The target is a Cupin 2 conserved barrel domain-containing protein from the Patescibacteria group.

Target sequence: MKLHKKFNHDLPGVHVWGERGEVDIRINFGTFRAGEVFHPDPKHYHNDRTTYFCVLDGMLIVEVEGKEIIVNQDAMLEVSSMEVYRTIGVGGQGCIFVVIGSHNKPSRIVVEN

Starting antibody Fv (heavy-chain residues marked H:, light-chain L:, target residues unprefixed, each chain numbered sequentially): VH: EVQLQQSGPELVKPGASVKMSCKASGYTFTSYDIHWVKQKPGQGLEWIGYIDPKNGDTKYNEKFKGKATLTSDKSSSTAYMELSSLTSEDSAVYYCARRQSFEYWGQGTLVTVSA VL: DIVMTQSPATLSVTPGDRVSLSCRASQSIGKYLHWYRQKSHESPRLLIKYVDVRMSGIPSRFSGSGSGSDFTLSINSVEPEDVGVYYCQNSDQDSSTFGSGTKLEIK

Here is the predicted structure of the unmutated complex.
Amino acid sequence: MKLHKKFNHDLPGVHVWGERGEVDIRINFGTFRAGEVFHPDPKHYHNDRTTYFCVLDGMLIVEVEGKEIIVNQDAMLEVSSMEVYRTIGVGGQGCIFVVIGSHNKPSRIVVEN
Amino acid sequence: EVQLQQSGPELVKPGASVKMSCKASGYTFTSYDIHWVKQKPGQGLEWIGYIDPKNGDTKYNEKFKGKATLTSDKSSSTAYMELSSLTSEDSAVYYCARRQSFEYWGQGTLVTVSA
Amino acid sequence: DIVMTQSPATLSVTPGDRVSLSCRASQSIGKYLHWYRQKSHESPRLLIKYVDVRMSGIPSRFSGSGSGSDFTLSINSVEPEDVGVYYCQNSDQDSSTFGSGTKLEIK
């Protein structure tokens, strides 16, 4: 068994569990309190990865193919390969969330800013 | 900056048609739906429908089916709305807006239907 | 169709007052509720999206709350510039419905 410690993601307030090559899936997580600034991702897609958005507390706002989707504890959002998406915000009361990619290889293809 | 620039005011006769435009700039036109909203003088807001500029798909408020026709032109980044069989009930300001939470609005197009 | 009911129709206040504007949906719309202010002869301006997400440039005196079918816009200290008509908007199920509006005016 291995215990995988967190490390920082490029986005402020977001962390990663498990290094590439050590963990087969991508796991990002974030903790945002009320009033904390959320910095949106660039738009992007993966040609070979499914991405899952899981909210543990509060509300996350995800844009998929131009549509804004609310994610809270009521459901998990699945984004298929080739779908263009970005995380654009958190609810006014903040959010605790986990984002899971089906593999942990570099695969992000950025679309315009 | 994101902008939605609408065509100028229209004075039209009952029974005629009018076509107005909404030119988008500052973003990729095909990325987001364009919605249309009606406001009669001194009254509230009424949603007409939207168009998806990527594929031309539309959805209409049932009240406006047969009255409004939404189209778009990717090459000019412009959405259009045509109103047919005009009556005095069609006299209003018509807005275009982007996405489902309307952060960006056009300045409105005034349509006056006058006998 | 989802009916959005706003109350009161008109609200007359003194600067500095705390106010609450009510918006009620005829069925649950989750958190797909937005608030706008429209000043005379202007396009509406989005204040708050998804119940409680305040838009950039909107003063912190504006806040939103609620879920399901009952929603509130609060202004904790009204200023003269807040005069206008406030609309709520449902965006659930790939459609849109506006409330009839609440006119906020200064005594």
């Amino acid at each position: 068994m291995k215990l995988h410690k967190k490390f920082n993601h490029d986005l402020p307030g977001v962390h990663v569990w498990g290094e590439r090559g050590e963990v087969d899936i991508r796991i990002n997580f974030g903790t945002f309190r009320a009033g904390e600034v959320f910095h949106p991702d660039p738009k992007h897609y993966h040609n070979d990865r499914t991405t899952y958005f899981c909210v543990l507390d509060g509300m996350l706002i995800v844009e998929v193919e131009g549509k804004e989707i609310i994610v809270n504890q009521d459901a998990m959002l699945e984004v298929s390969s080739m779908e263009v998406y970005r995380t654009i915000g958190v609810g006014g009361q903040g959010c605790i969330f986990v984002v899971i990619g089906s593999h942990n290889k570099p695969s992000r293809i950025v679309v315009e800013n | 900056e994101v902008q939605l620039q609408q065509s100028g005011p229209e004075l039209v006769k009952p029974g005629a048609s009018v076509k107005m435009s909404c030119k988008a700039s500052g973003y990729t036109f095909t990325s987001y739906d364009i919605h249309w909203v009606k406001q009669k003088p001194g009254q509230g807001l009424e949603w007409i429908g939207y168009i998806d500029p990527k594929n031309g798909d539309t959805k209409y408020n049932e009240k406006f089916k047969g009255k409004a026709t939404l189209t778009s032109d990717k090459s000019s980044s412009t959405a259009y709305m045509e109103l047919s069989s005009l009556t005095s009930e069609d006299s209003a300001v018509y807005y275009c807006a982007r996405r489902q939470s309307f952060e960006y609005w056009g300045q409105g197009t005034l349509v006056t239907v006058s006998a | 169709d989802i009916v959005m009911t706003q109350s009161p129709a008109t609200l007359s206040v003194t600067p500095g007052d705390r106010v609450s504007l009510s918006c009620r949906a005829s069925q649950s719309i989750g958190k797909y509720l937005h608030w706008y202010r429209q000043k005379s002869h202007e396009s509406p301006r989005l204040l708050i999206k998804y119940v409680d997400v305040r838009m950039s440039g909107i003063p912190s005196r504006f806040s939103g709350s609620g879920s399901g079918s009952d929603f509130t816009l609060s202004i904790n200290s009204v200023e003269p510039e807040d005069v206008g008509v406030y609309y709520c908007q449902n965006s659930d199920q790939d459609s849109s419905t506006f409330g009839s509006g609440t006119k906020l005016e200064i005594k």

All structures and binding outcomes here were computed, and none was tested by experiment.

## Mutant 1

Glutamate in place of L:Asp94 seemed inconsequential for predicted binding. The CDR-L3 aspartate had formed a salt bridge with the target's Lys67, which the longer glutamate only grazed. That bridge appeared dispensable.

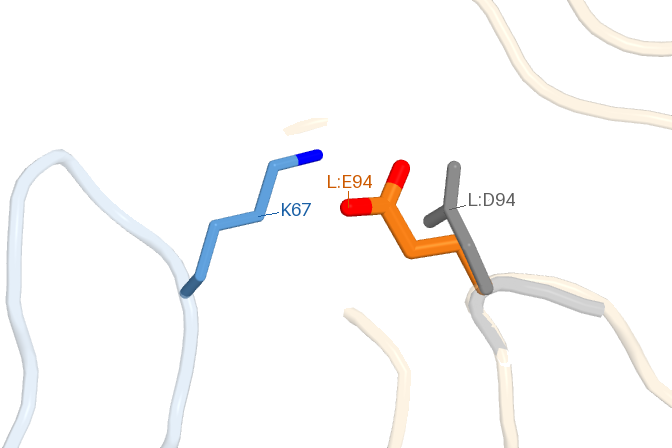
Glutamate in place of L:Asp94 near Lys67, with the old side chain gray, the new one orange and target residues blue. Only one of the repeated predictions is pictured each time, with dashes for its possible hydrogen bonds; the text counts only contacts that most of the models share.

## Mutant 2

Leucine replaced H:Thr28, isoleucine L:Tyr32, glutamate L:Tyr50 and threonine L:Val53. Predicted binding was far inferior, with no reliable pose. L:Tyr50, in CDR-L2, had rested against Met59, Ile61, Glu68 and Ile70 and hydrogen-bonded to Glu68. Glutamate there would put like charges together on a largely hydrophobic patch, one plausible cause among four changes.

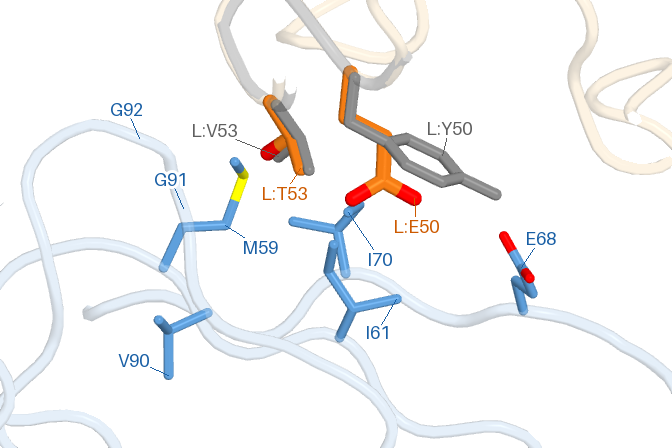
Glutamate at L:50 and threonine at L:53, overlaid on the earlier pose near Met59, Ile61, Glu68, Ile70 and Gly91.

## Mutant 3

With arginine in place of H:Ser101, phenylalanine in place of L:Tyr50 and glutamate in place of L:Asp52, the mutant ranked far below the working design for predicted binding. It could not be placed confidently. L:Asp52 had nestled against Gly92 and hydrogen-bonded to its backbone, a fit that may need a short side chain. Arginine also added bulk near Glu68.

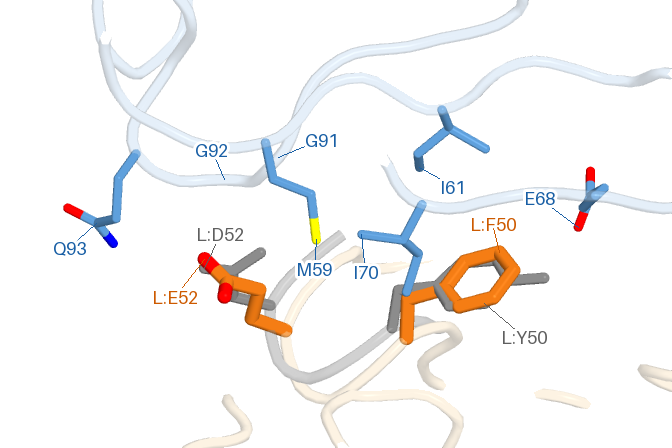
Phenylalanine at L:50 and glutamate at L:52 near Ile61, Glu68, Ile70 and Gly92.

## Mutant 4

Asparagine in place of H:Tyr50, serine in place of H:Lys54, phenylalanine in place of L:Tyr50 and arginine in place of L:Asp52 together seemed highly unfavorable to predicted binding. No dependable pose emerged. Serine could not reproduce the salt bridge from H:Lys54 to Glu65, and the residue facing Gly92 was again longer, but the effects could not be separated.

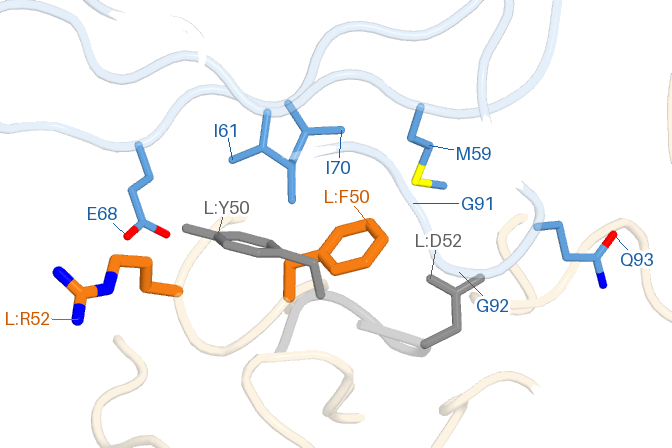
Phenylalanine at L:50 and arginine at L:52 near Ile61, Glu68, Ile70 and Gly92.

## Mutant 5

Leucines replaced H:Tyr32 and H:Asp33, tryptophan H:Tyr50 and arginine L:Tyr50. Modelled binding proved far inferior, and the pose was uncertain. H:Tyr32, in CDR-H1, had hydrogen-bonded to Lys43 and Glu63, which a leucine side chain cannot do. Arginine, though opposite in charge to Glu68, was probably a poor cover for the hydrophobic patch.

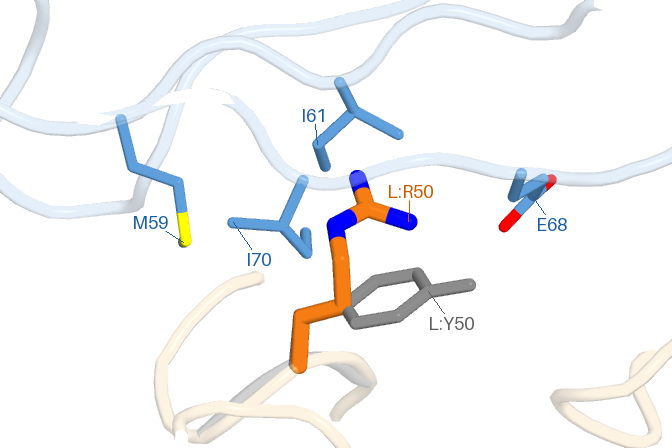
Arginine in place of L:Tyr50, overlaid on the earlier pose near Met59, Ile61, Glu68 and Ile70.

## Mutant 6

Serine in place of H:Asp33 ranked about level with the working design for predicted binding. The aspartate's salt bridge to Lys67 vanished, as did the contact between L:Tyr50 and Met59. This bridge too seemed expendable, and the starting sequence remained the working design.

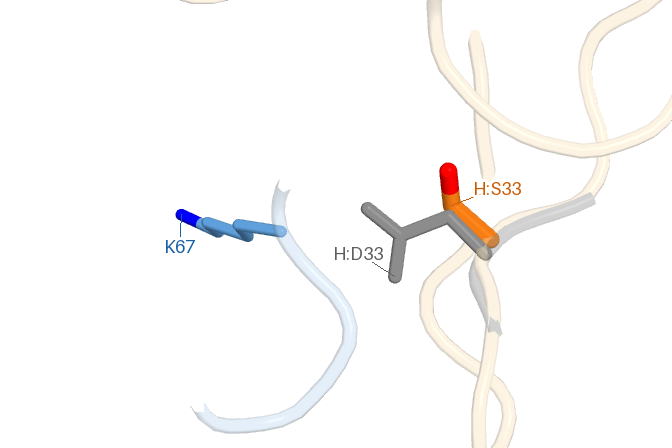
Serine in place of H:Asp33 near Lys67.

## Mutant 7

Glycine in place of H:Arg99, proline in place of L:Ser91 and asparagine in place of L:Gln93 seemed to make little difference to predicted binding, and were not kept. The CDR-H3 arginine's salt bridges to Glu63 and Glu68 disappeared, along with the links from H:Ser31 to Lys43 and L:Asp94 to Lys67. L:Val53 gained packing against Ile61. Exposed charge pairs often contribute little, which may explain the tolerance.

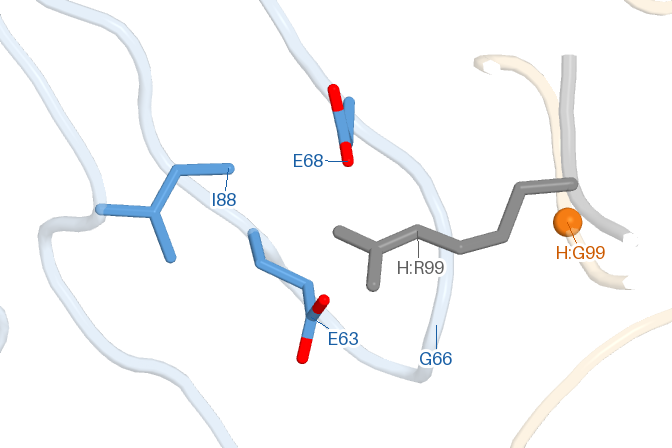
Glycine in place of H:Arg99 near Glu63, Gly66, Glu68 and Ile88.

## Mutant 8

Asparagine replaced H:Gln100, phenylalanine L:Tyr50 and leucine L:Gln93. Predicted binding was superior, and this became the working design. Phenylalanine kept the tyrosine's packing without its hydrogen bond to Glu68, suggesting that the ring mattered more than the hydroxyl. Leucine brushed Lys67, Glu68 and Ile69, where glutamine had made no steady contact. The hydrogen bond from H:100 to the Glu68 backbone and the L:Asp94 salt bridge were lost. No single mutation could be credited.

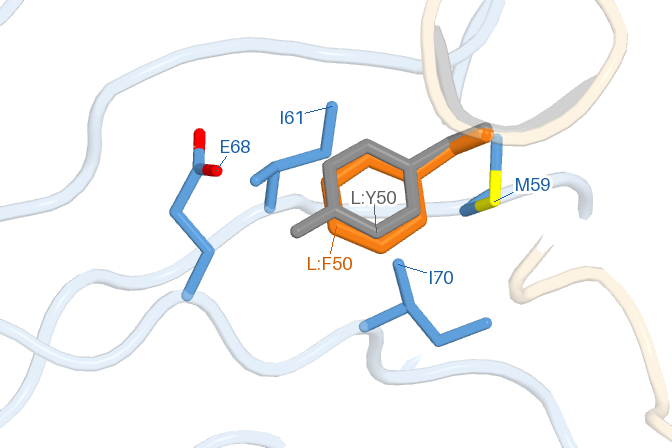
Phenylalanine in place of L:Tyr50 near Met59, Ile61, Glu68 and Ile70.

## Mutant 9

A mutant with serine in place of H:Tyr27, glycine in place of H:Arg99, glutamate in place of H:Ser101 and histidine in place of L:Lys31 ranked far lower for predicted binding. It had no trustworthy pose. In the working design, H:Ser101 had hydrogen-bonded to Glu68, which would probably repel a glutamate. Histidine may also have disturbed the packing of L:Lys31 against Met59.

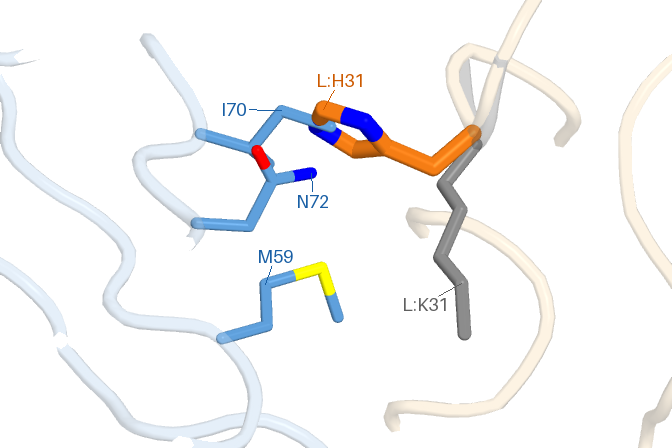
Histidine in place of L:Lys31, overlaid on the earlier pose near Met59, Ile70 and Asn72.

## Mutant 10

Alanine in place of L:Ser91 appeared neutral for predicted binding and was not adopted. Neither small side chain made lasting contact with the target.

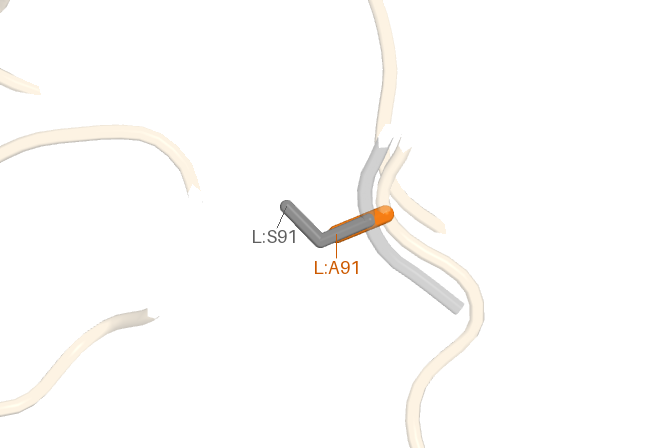
Alanine in place of L:Ser91, with no target residue close enough to draw.

## Mutant 11

Glycine in place of H:Arg99, this time alone, gave superior predicted binding and was carried forward. By now the arginine had only been grazing Gly66. Glycine made no steady contact, but neighboring H:Asn100 gained packing against Lys67 and a hydrogen bond to the Glu68 backbone. Removing the bulky side chain may have let CDR-H3 settle against the target strand. Mutants 7 and 9 had included this mutation without benefit, so its value seemed to depend on context.

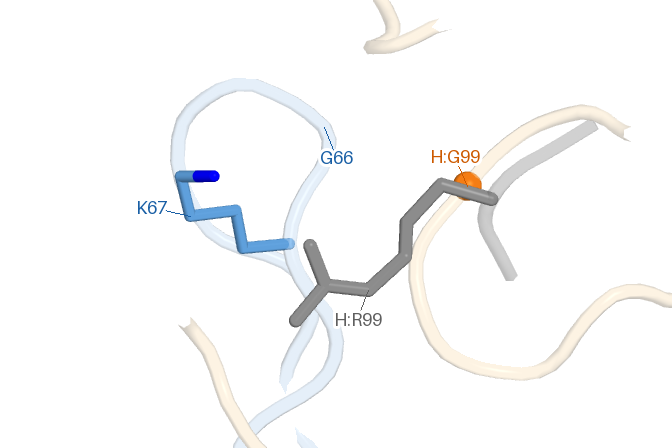
Glycine in place of H:Arg99 near Gly66 and Lys67.

## Mutant 12

Asparagine in place of H:Asp33, histidine in place of L:Phe50 and tyrosine in place of L:Leu93 ranked far below the working design for predicted binding. Histidine hydrogen-bonded to Glu68 but lost the packing against it and Met59. Tyrosine kept the leucine's contact with Lys67 but not Ile69, and asparagine gave up the Lys67 salt bridge. H:Asn100 also stopped packing against Lys67, and L:Val53 against Ile61. The new hydrogen bond apparently could not offset these losses.

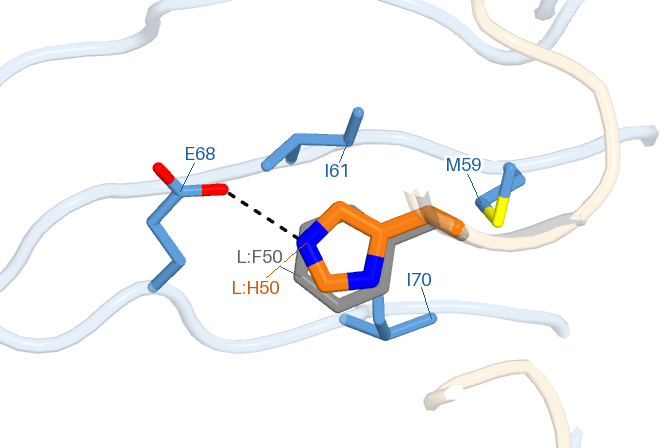
Histidine in place of L:Phe50 near Met59, Ile61, Glu68 and Ile70.

## Mutant 13

Asparagine in place of H:Asp57, glutamine in place of H:Glu103, lysine in place of L:Tyr32 and alanine in place of L:Ser91 seemed favorable to predicted binding, and all entered the working design. The contacts did not explain the gain. L:Tyr32 had packed against Ile70 and hydrogen-bonded to its backbone, whereas lysine only skimmed it, and the other positions made no steady contact. The binder did become more positive, which might suit a site containing Glu63, Glu65 and Glu68.

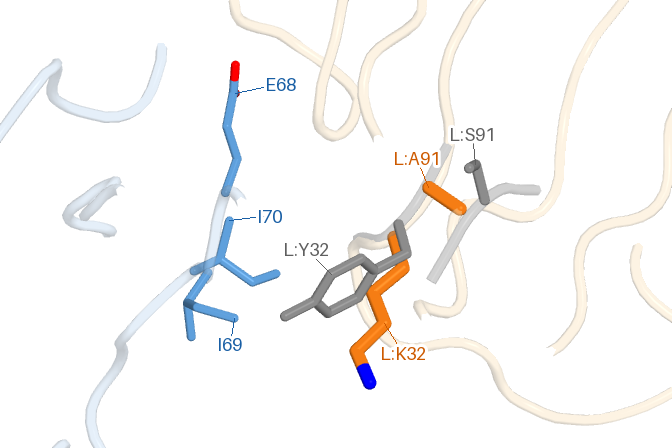
Lysine at L:32 and alanine at L:91 near Glu68, Ile69 and Ile70.

## Mutant 14

Tryptophan replaced H:Tyr27, threonine H:Ser31, tyrosine H:Asp33 and phenylalanine H:Lys54. Predicted binding was far inferior, without a credible pose. Aromatic rings could not supply the salt bridges from H:Asp33 to Lys67 and H:Lys54 to Glu65. Since serine had been tolerated at H:33, added bulk or loss of the Glu65 bridge seemed likelier causes.

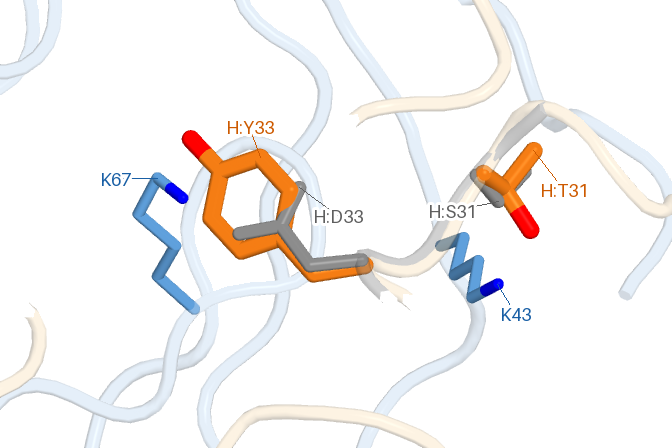
Threonine at H:31 and tyrosine at H:33, overlaid on the earlier pose near Lys43 and Lys67.

## Mutant 15

Leucine in place of L:Phe50 ranked far lower for predicted binding, and this mutation alone left the pose unresolved. Phenylalanine had spanned Met59, Ile61, Glu68 and Ile70. Hydrophobicity by itself was apparently insufficient, and the patch seemed to need a broad, flat ring.

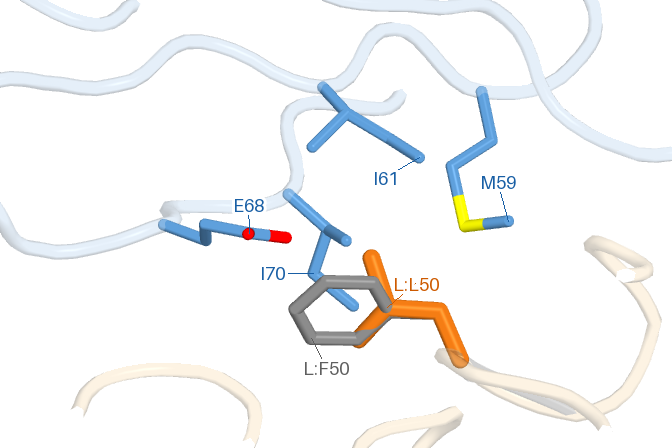
Leucine in place of L:Phe50, overlaid on the earlier pose near Met59, Ile61, Glu68 and Ile70.

## Mutant 16

Arginine in place of H:Tyr27, asparagine in place of H:Ser31 and serine in place of H:Asn100 seemed strongly unfavorable to predicted binding. Serine kept the hydrogen bond to the Glu68 backbone but lost the packing against Lys67 and Glu68. A light touch from H:27 on Asn113 disappeared, H:31 kept its glancing contacts, and H:Tyr32 no longer packed against Lys43. Thinner packing was a plausible cause.

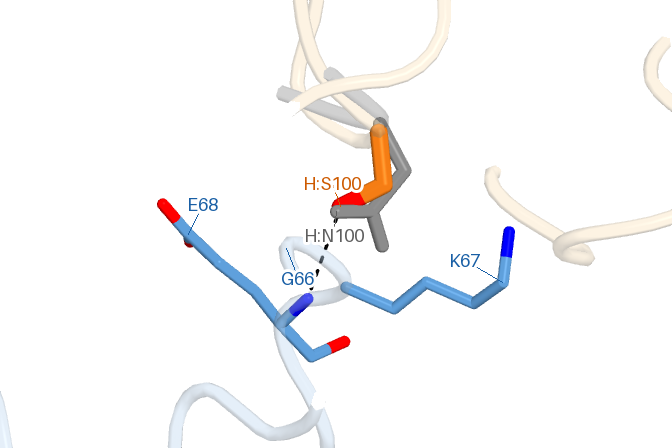
Serine in place of H:Asn100 near Gly66, Lys67 and Glu68.

## Final design

Mutant 13, which included the mutations of mutants 8 and 11, was the best overall. It ranked far above the start for predicted binding and had a confidently modelled interface.

Final sequence: VH: EVQLQQSGPELVKPGASVKMSCKASGYTFTSYDIHWVKQKPGQGLEWIGYIDPKNGNTKYNEKFKGKATLTSDKSSSTAYMELSSLTSEDSAVYYCARGNSFQYWGQGTLVTVSA VL: DIVMTQSPATLSVTPGDRVSLSCRASQSIGKKLHWYRQKSHESPRLLIKFVDVRMSGIPSRFSGSGSGSDFTLSINSVEPEDVGVYYCQNADLDSSTFGSGTKLEIK

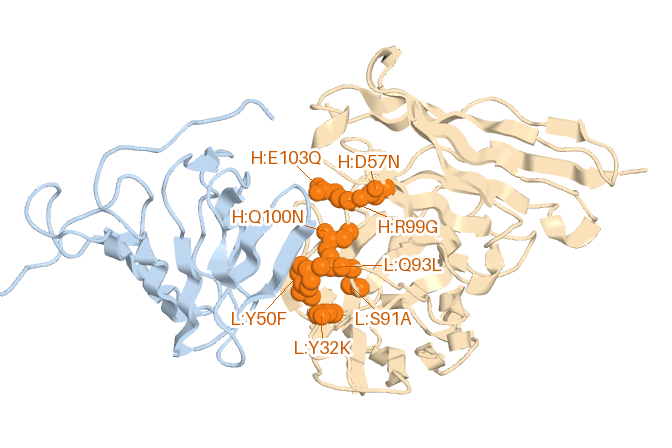
The final complex, with the target pale blue, the binder pale orange and side chains that differ from the start as orange spheres.

## What the target wants

The predictions most clearly favored phenylalanine or tyrosine at L:50, covering Met59, Ile61, Glu68 and Ile70. Around it, the best design used L:Lys31 against Met59, L:Val53 against Ile61 and Gly91, and the short L:Asp52 against Gly92.

Along the strand from Lys67 to Ile69, the predictions favored close packing by H:Asn100 and L:Leu93, with glycine at H:99 in that setting. H:Ser101 and L:Lys49 supplied polar partners for Glu68. H:Tyr32 hydrogen-bonded to Lys43 and Glu63, H:Thr28 to the Asn113 backbone, and H:Lys54 paired with Glu65, though none was tested alone. Either salt bridge to Lys67 could be spared.

The predictions argued against leucine at L:50. Less certainly, because these came in combinations, they disfavored histidine or charged residues there, longer side chains at L:52 or H:101, serine at H:100 and aromatic bulk at H:33 or H:54.